The target was an O-methyltransferase family protein from the Terrabacteria group, possibly a single domain of it. Its binding site combined an exposed beta-strand edge with a largely hydrophobic patch on the neighboring helices and strands.

Target sequence: MDDLNKKYLIDLHQHQNSSIEVLREFAEVNEVPIVDRLTLDLIKQLIRMNNVKNILEIGTAIGYSSMQFASISDDIHVTTIERNETMIQYAKQNLATYHFENQVRIIEVML

The starting design, an 80-residue minibinder: DNLLVQVPVYAPDKTYEEDLKTAERMAKFLKEKYPEAEVEIVKEKEGKGILFATVIMVTKKLSDEEKEKLAKELLEIASQ

Folding the sequences together gives this model.
Amino acid sequence: MDDLNKKYLIDLHQHQNSSIEVLREFAEVNEVPIVDRLTLDLIKQLIRMNNVKNILEIGTAIGYSSMQFASISDDIHVTTIERNETMIQYAKQNLATYHFENQVRIIEVML
Amino acid sequence: DNLLVQVPVYAPDKTYEEDLKTAERMAKFLKEKYPEAEVEIVKEKEGKGILFATVIMVTKKLSDEEKEKLAKELLEIASQ
């Protein structure tokens, strides 16, 4: 399979699995700790019930929960803190891929 | 406007009881720093069942500098 055909198949697969939720499979394969669905749903309910528009998350990882929180409403803004350079690179790519760069900001913290 | 602070607590080299104590130290710290805040420790029921999400509702707006300082304080607690 040449490089052009391989790129087409990859692009087609990504289109079919464009939701943030596919990142849960990535996290499982790469052993990245990621919030479970019940806890995520509880926190999202707290956000909705209290009309939260500003969120601070300590620990970005690959950006999954930050984007899930931002996805509740266009006027929600998330500041997320990460010290691991590899995670920051993954999170930045995911924010761009899923179009959350206007709502989610990563701050790198050196300890 | 309320600020929600979310802190996952999980260390792969620590026991459940050690991570719970870390989450409790964070909750105590946050409650002392923000006495009117509602602080809750949420324990995961699925997956490995060892991630604690410490959730706090703060009624004060924080600057970026204050957010970064708070994050460093919480990460230092996690390293103890």
């Amino acid at each position: 399979m040449d490089d052009l055909n391989k790129k087409y198949l990859i692009d087609l697969h990504q289109h079919q699995n464009s939701s943030i939720e596919v990142l849960r499979e990535f996290a499982e394969v790469n052993e990245v700790p990621i919030v479970d669905r019940l806890t995520l749903d509880l926190i999202k309910q707290l956000i909705r019930m209290n009309n939260v528009k500003n969120i601070l998350e300590i620990g970005t990882a690959i950006g999954y929960s930050s984007m899930q929180f931002a996805s509740i409403s266009d006027d929600i803004h998330v500041t997320t803190i990460e010290r691991n350079e590899t995670m920051i690179q993954y999170a930045k790519q995911n924010l761009a891929t899923y179009h959350f760069e206007n709502q989610v900001r990563i701050i790198e913290v050196m300890l | 406007d309320n600020l929600l602070v979310q802190v996952p607590v999980y260390a792969p080299d620590k026991t459940y009881e050690e991570d719970l104590k870390t989450a409790e130290r964070m909750a105590k710290f946050l409650k002392e720093k923000y006495p009117e805040a509602e602080v809750e420790i949420v324990k995961e029921k699925e997956g490995k069942g060892i991630l604690f999400a410490t959730v706090i509702m703060v009624t004060k707006k924080l600057s970026d500098e204050e957010k970064e300082k708070l994050a460093k304080e919480l990460l230092e607690i996690a390293s103890q």

All structures and binding outcomes here were predicted by computer, not measured. Initially, the binder's first strand paired with target N54, L56 and I58, its second strand passed target D36, and its second helix lay across the target's sheet. Each mutant was built from the working design, meaning the best so far.

The first mutant combined L4I, V5R and E68M. Binder L4 had paired with target N54 and L56, V5 had touched target L56, and E68 target I107. It scored below the start. The pose shifted: R5 formed a salt bridge with target E57 and took over binder Q6's backbone hydrogen bonds, suggesting that the strand had slipped by one residue, perhaps at a cost.

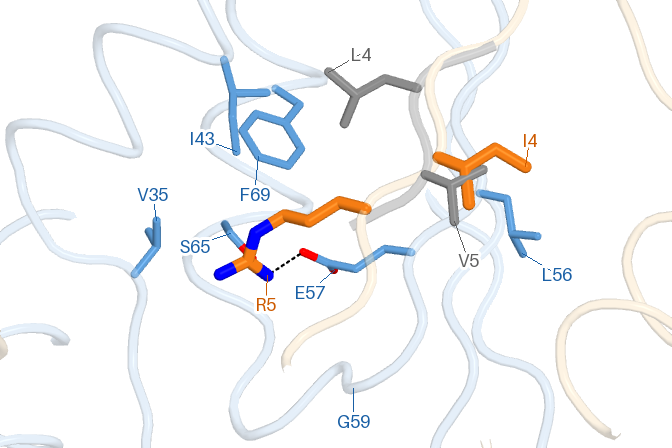
V5R and L4I near target I43, L56 and E57, with the old binder overlaid on the new pose, old side chains gray, new ones orange and target residues blue. The close-ups each come from a single predicted structure, whose polar contacts are dashed; the text goes by what most predictions agree on, which may be fewer bonds.

M57Q changed a third-strand residue with no lasting target contact. The mutant scored about level with the start. Glutamine made no steady contact either, which probably explained the indifference.

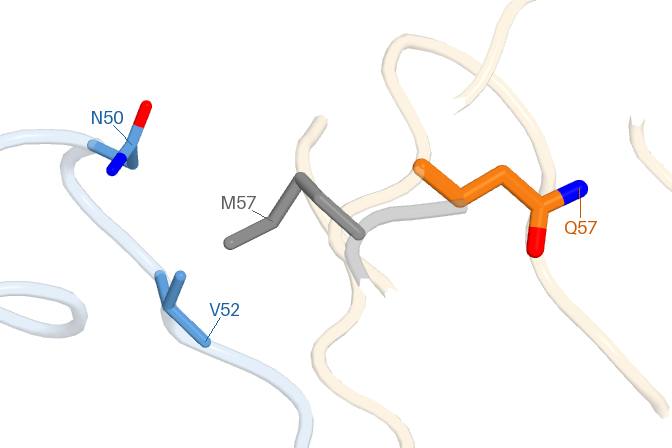
M57Q, with target N50 and V52.

Next came L3F, E44H and L74F. Binder L3 had rested on target N54 and I55, E44 had hydrogen-bonded to the backbone of target D36, and L74 had grazed target I58. Together the swaps were expected to hurt. F74 gained target I58 as binder L75 lost it, while F3 left target I55 and H44 lacked the hydrogen bond. Any of those losses could have mattered.

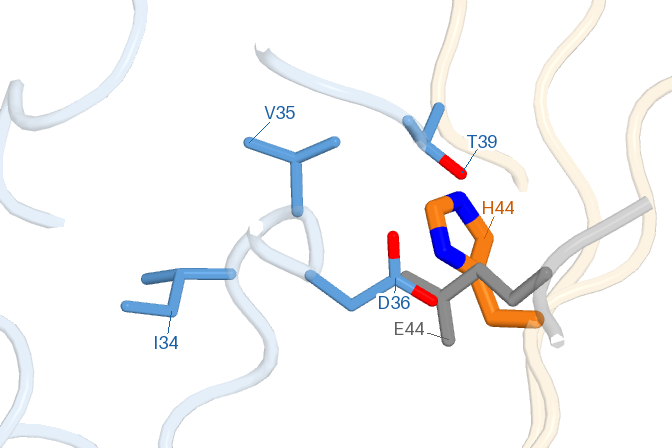
E44H beside target V35 and D36.

Y10D, E44R and A71F altered residues touching target P33, D36 and the I58/I81 pair, respectively. This mutant scored far below the start. F71 additionally reached target V109, but D10 and R44 held no steady contacts, and binder L75 lost target I58. The lost footholds plausibly outweighed the gain.

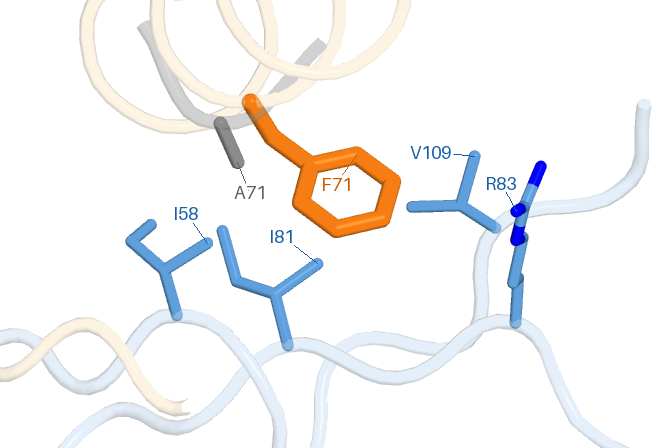
A71F among target I58, I81 and V109.

Q6V replaced a first-strand glutamine that leaned on target I43 and paired with target L56 and I58. It outperformed the start in silico and became the working design. The backbone pairing survived, and binder L4 picked up target I47. Valine's preference for strands may have helped in these hydrophobic surroundings.

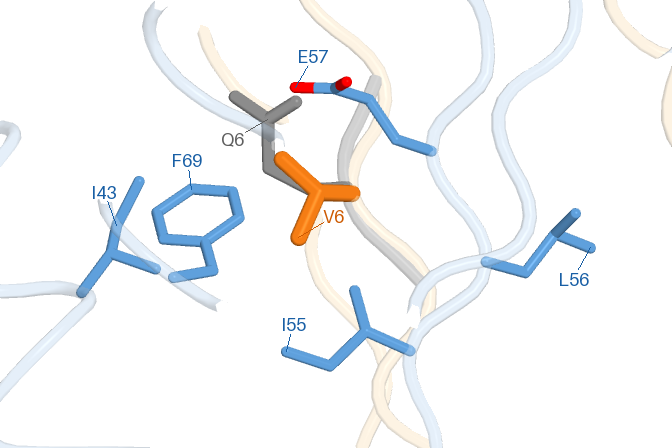
Q6V near target I43, L56 and F69.

K45E reversed the charge of a second-strand residue that only brushed target D36. Predicted binding hardly moved, and the swap was set aside. Glutamate stayed just as peripheral, perhaps too distant for its charge to count.

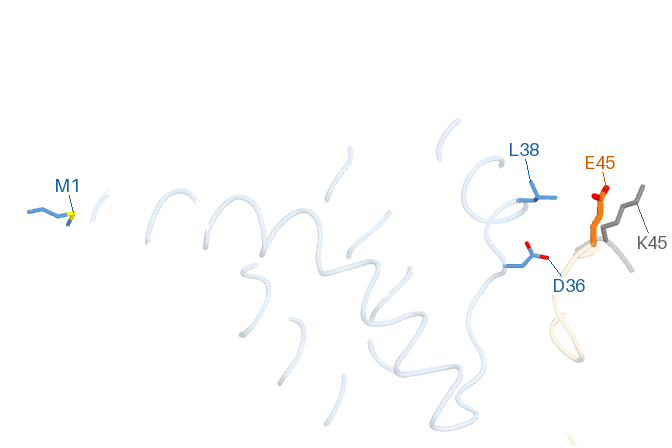
K45E, with target D36 and L38.

N2K, V5F and D64Q followed. Binder N2 had hydrogen-bonded to the backbone of target N50, V5 had touched target L56, and D64 had formed a salt bridge with target R105. The mutant was expected to be a weaker binder. F5 kept its partner, but both polar links vanished, and binder K67 left target L56 and T79. A new bridge from binder E68 to target R105 apparently could not compensate.

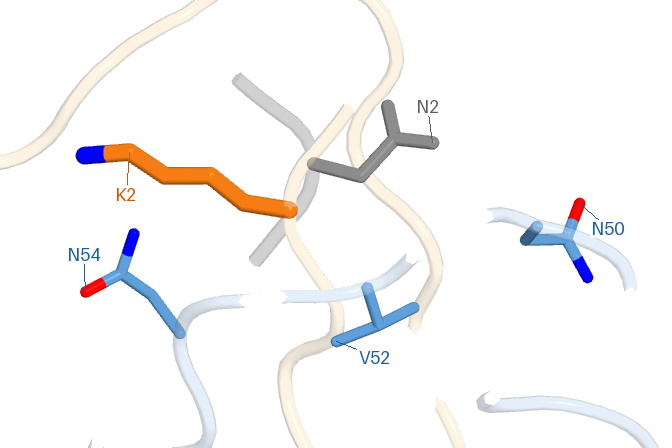
N2K near target N50, V52 and N54.

Another mutant carried D19N, K45E and F52W. Binder D19 had no steady partner, K45 had skimmed target D36, and third-strand F52 had sat against target V35, T39 and I43. It scored above the working design, so all three swaps were carried forward with Q6V. None of the new side chains held a steady target contact, although binder L3, V6 and V42 gained target L56, I43 and T39, respectively. The contacts offered no clear explanation, and K45E alone had been neutral.

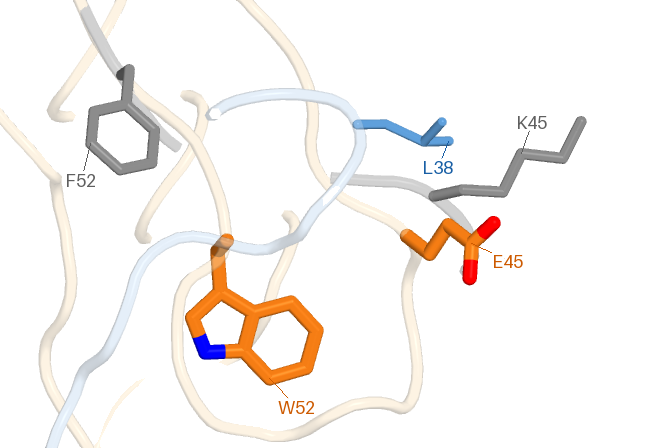
F52W and K45E with target L38, the old binder overlaid on the new pose.

V5A, E44D and L51F changed a valine touching target L56, a glutamate against target D36 and a leucine without a regular partner. The trio underperformed badly in silico. F51 found target I34 and V35, but A5 scarcely reached target L56, and D44 lost its packing while staying near the negative target D36. Shortening these two side chains may have sacrificed contact without relieving repulsion.

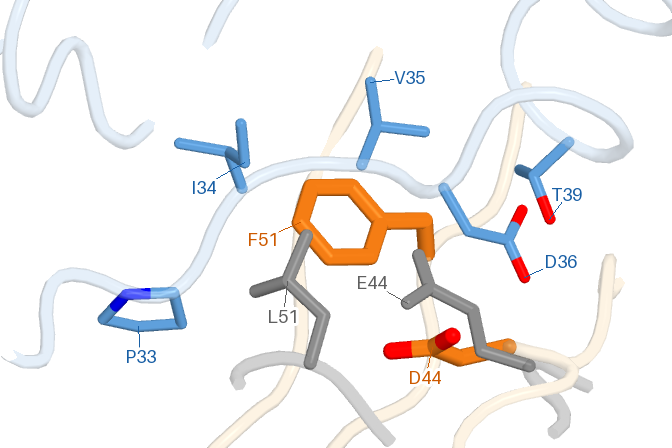
E44D and L51F near target I34, V35 and D36.

K72R changed a second-helix lysine lying on target V109. It was expected to make little difference and was not kept. Arginine retained that contact and hydrogen-bonded to the backbone of target M110, a bond possibly too exposed to add much.

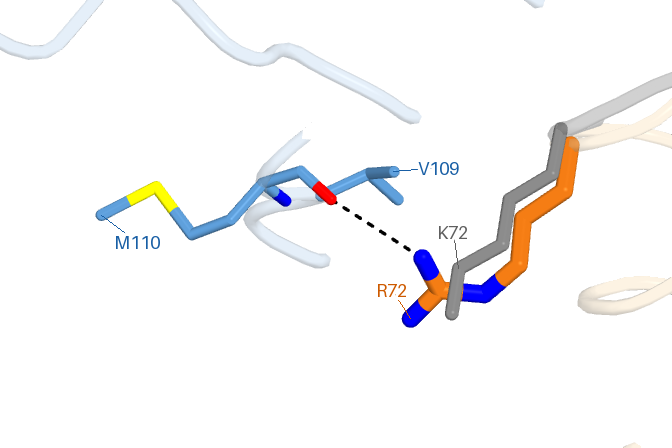
K72R beside target V109 and M110.

E44R returned, now with A71L and L74I. The old residues had touched target D36, I81 and, faintly, I58. The mutant scored below the working design. Both new helix residues settled against target I58 and R44 stayed on target D36, but binder D64 lost its bridge to target R105, and contacts with target P33 and L46 were lost too. Extra bulk may have unseated the binder, though no swap was tested alone.

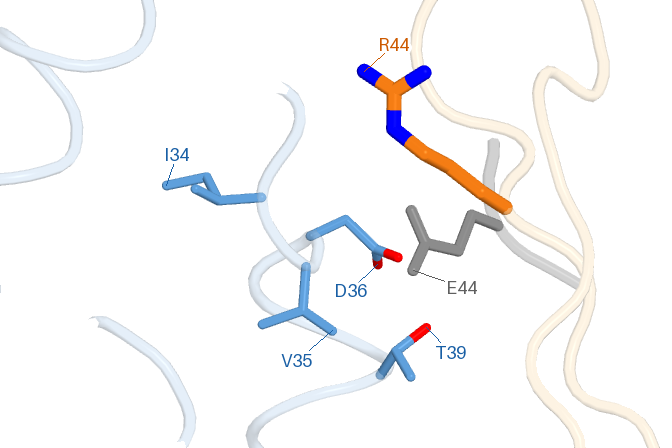
E44R near target V35, D36 and T39.

D1E lengthened the binder's N-terminal residue, which had grazed target N54. The prediction was essentially unchanged, so D1 stayed. Glutamate found no steady partner, as might be expected at a loose chain end.

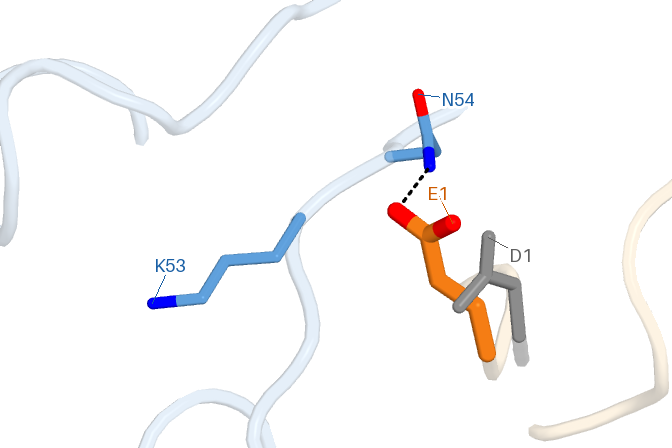
D1E, with target K53 and N54.

V5M, E44Y and D64W enlarged residues that had met target L56, D36 and R105, respectively. The combination was expected to hurt. M5 and Y44 kept their partners, while W64 traded the salt bridge for contact with target T79 and I107. That bridge had also disappeared in two earlier underperformers, making its loss a plausible cause.

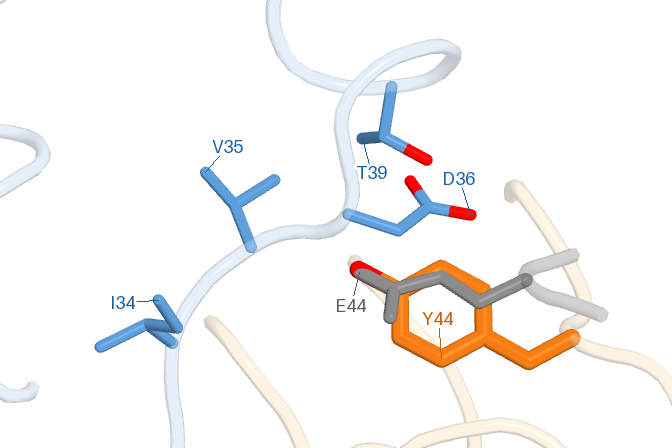
E44Y near target V35, D36 and T39.

V6R replaced the valine that by now touched target I43 and F69 while pairing with target L56 and I58. The mutant was expected to be a stronger binder and became the working design. Arginine preserved all of this and added contact with target V35, a salt bridge to target E57 and a hydrogen bond to target S65. Its long hydrocarbon stem probably suited the hydrophobic patch while its charged tip reached polar partners. Unlike the earlier R5, it found target E57 without displacing the strand pairing.

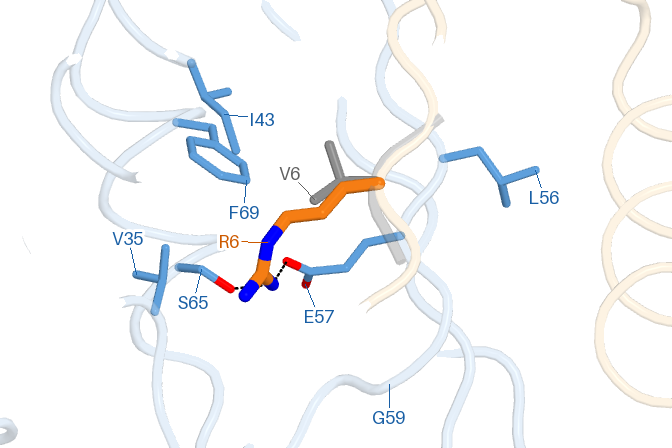
V6R among target V35, I43, E57, S65 and F69.

A71W enlarged a second-helix alanine resting on target I81. It scored about even with the working design and was dropped. Tryptophan spread over target L56, I58, I81, I107 and V109, but binder E68 lost target R105 and I107, perhaps cancelling the gain.

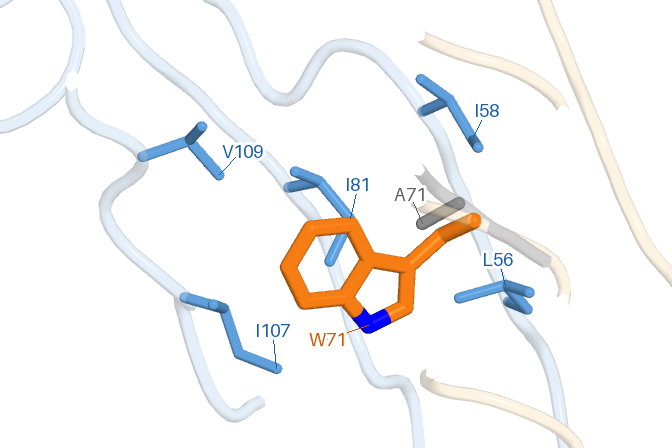
A71W among target L56, I58, I81, I107 and V109.

L70V trimmed the neighboring leucine, which touched target L56. It was expected neither to help nor to hurt, and leucine stayed. Valine lost the contact, suggesting that it had contributed little.

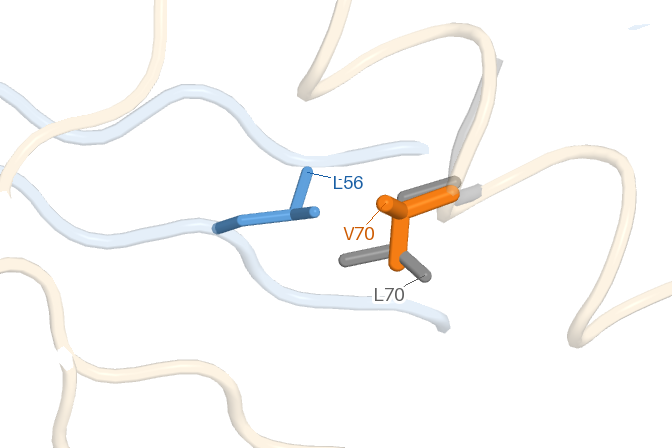
L70V, with target L56.

Y10K replaced a loop tyrosine lying against target P33. The two versions performed alike in silico, so tyrosine remained. Lysine still touched that proline and hydrogen-bonded to its backbone, apparently a fair exchange for the ring.

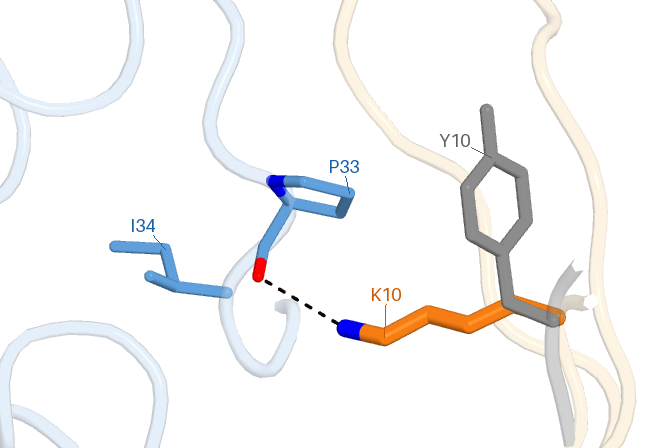
Y10K beside target P33 and I34.

The best design overall was the V6R mutant, which differed from the start by Q6R, D19N, K45E and F52W. It scored far above the start, with a confidently predicted interface.

Final sequence: DNLLVRVPVYAPDKTYEENLKTAERMAKFLKEKYPEAEVEIVKEEEGKGILWATVIMVTKKLSDEEKEKLAKELLEIASQ

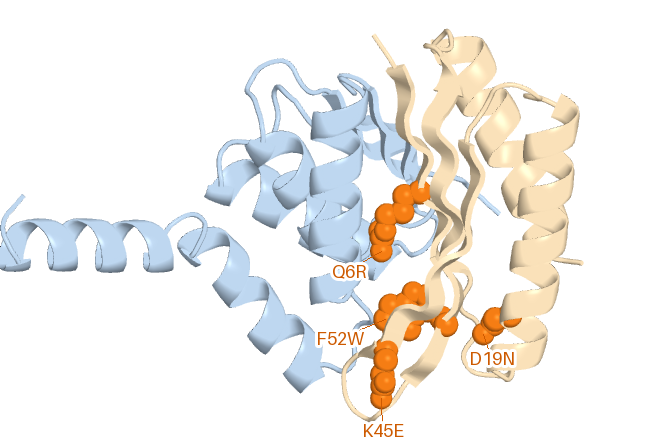
The final complex, with the target pale blue, the binder pale orange and side chains that differed from the start as orange spheres.

Above all, the predictions favored a binder strand held in register along target N54 to I58, with backbone pairing from binder positions 4 and 6 and medium-sized hydrophobic side chains at 3, 4, 5 and 7. The clearest evidence came from position 6, where valine scored above glutamine and arginine higher still, reaching target E57 and S65. The D19N, K45E and F52W group was also favored, for unclear reasons.

On the binder's second helix, the favored designs kept an acidic residue at 64 facing target R105 and hydrophobic side chains at 71 and 75 against the target's sheet. They also kept binder E44 despite the like charge of target D36: every mutant replacing it underperformed, as did every one replacing binder V5 or D64, though always alongside other swaps. The predictions argued against shifting the strand or trading established polar links for bulk, and gave no clear reward for extra contacts at binder positions 10, 71 or 72.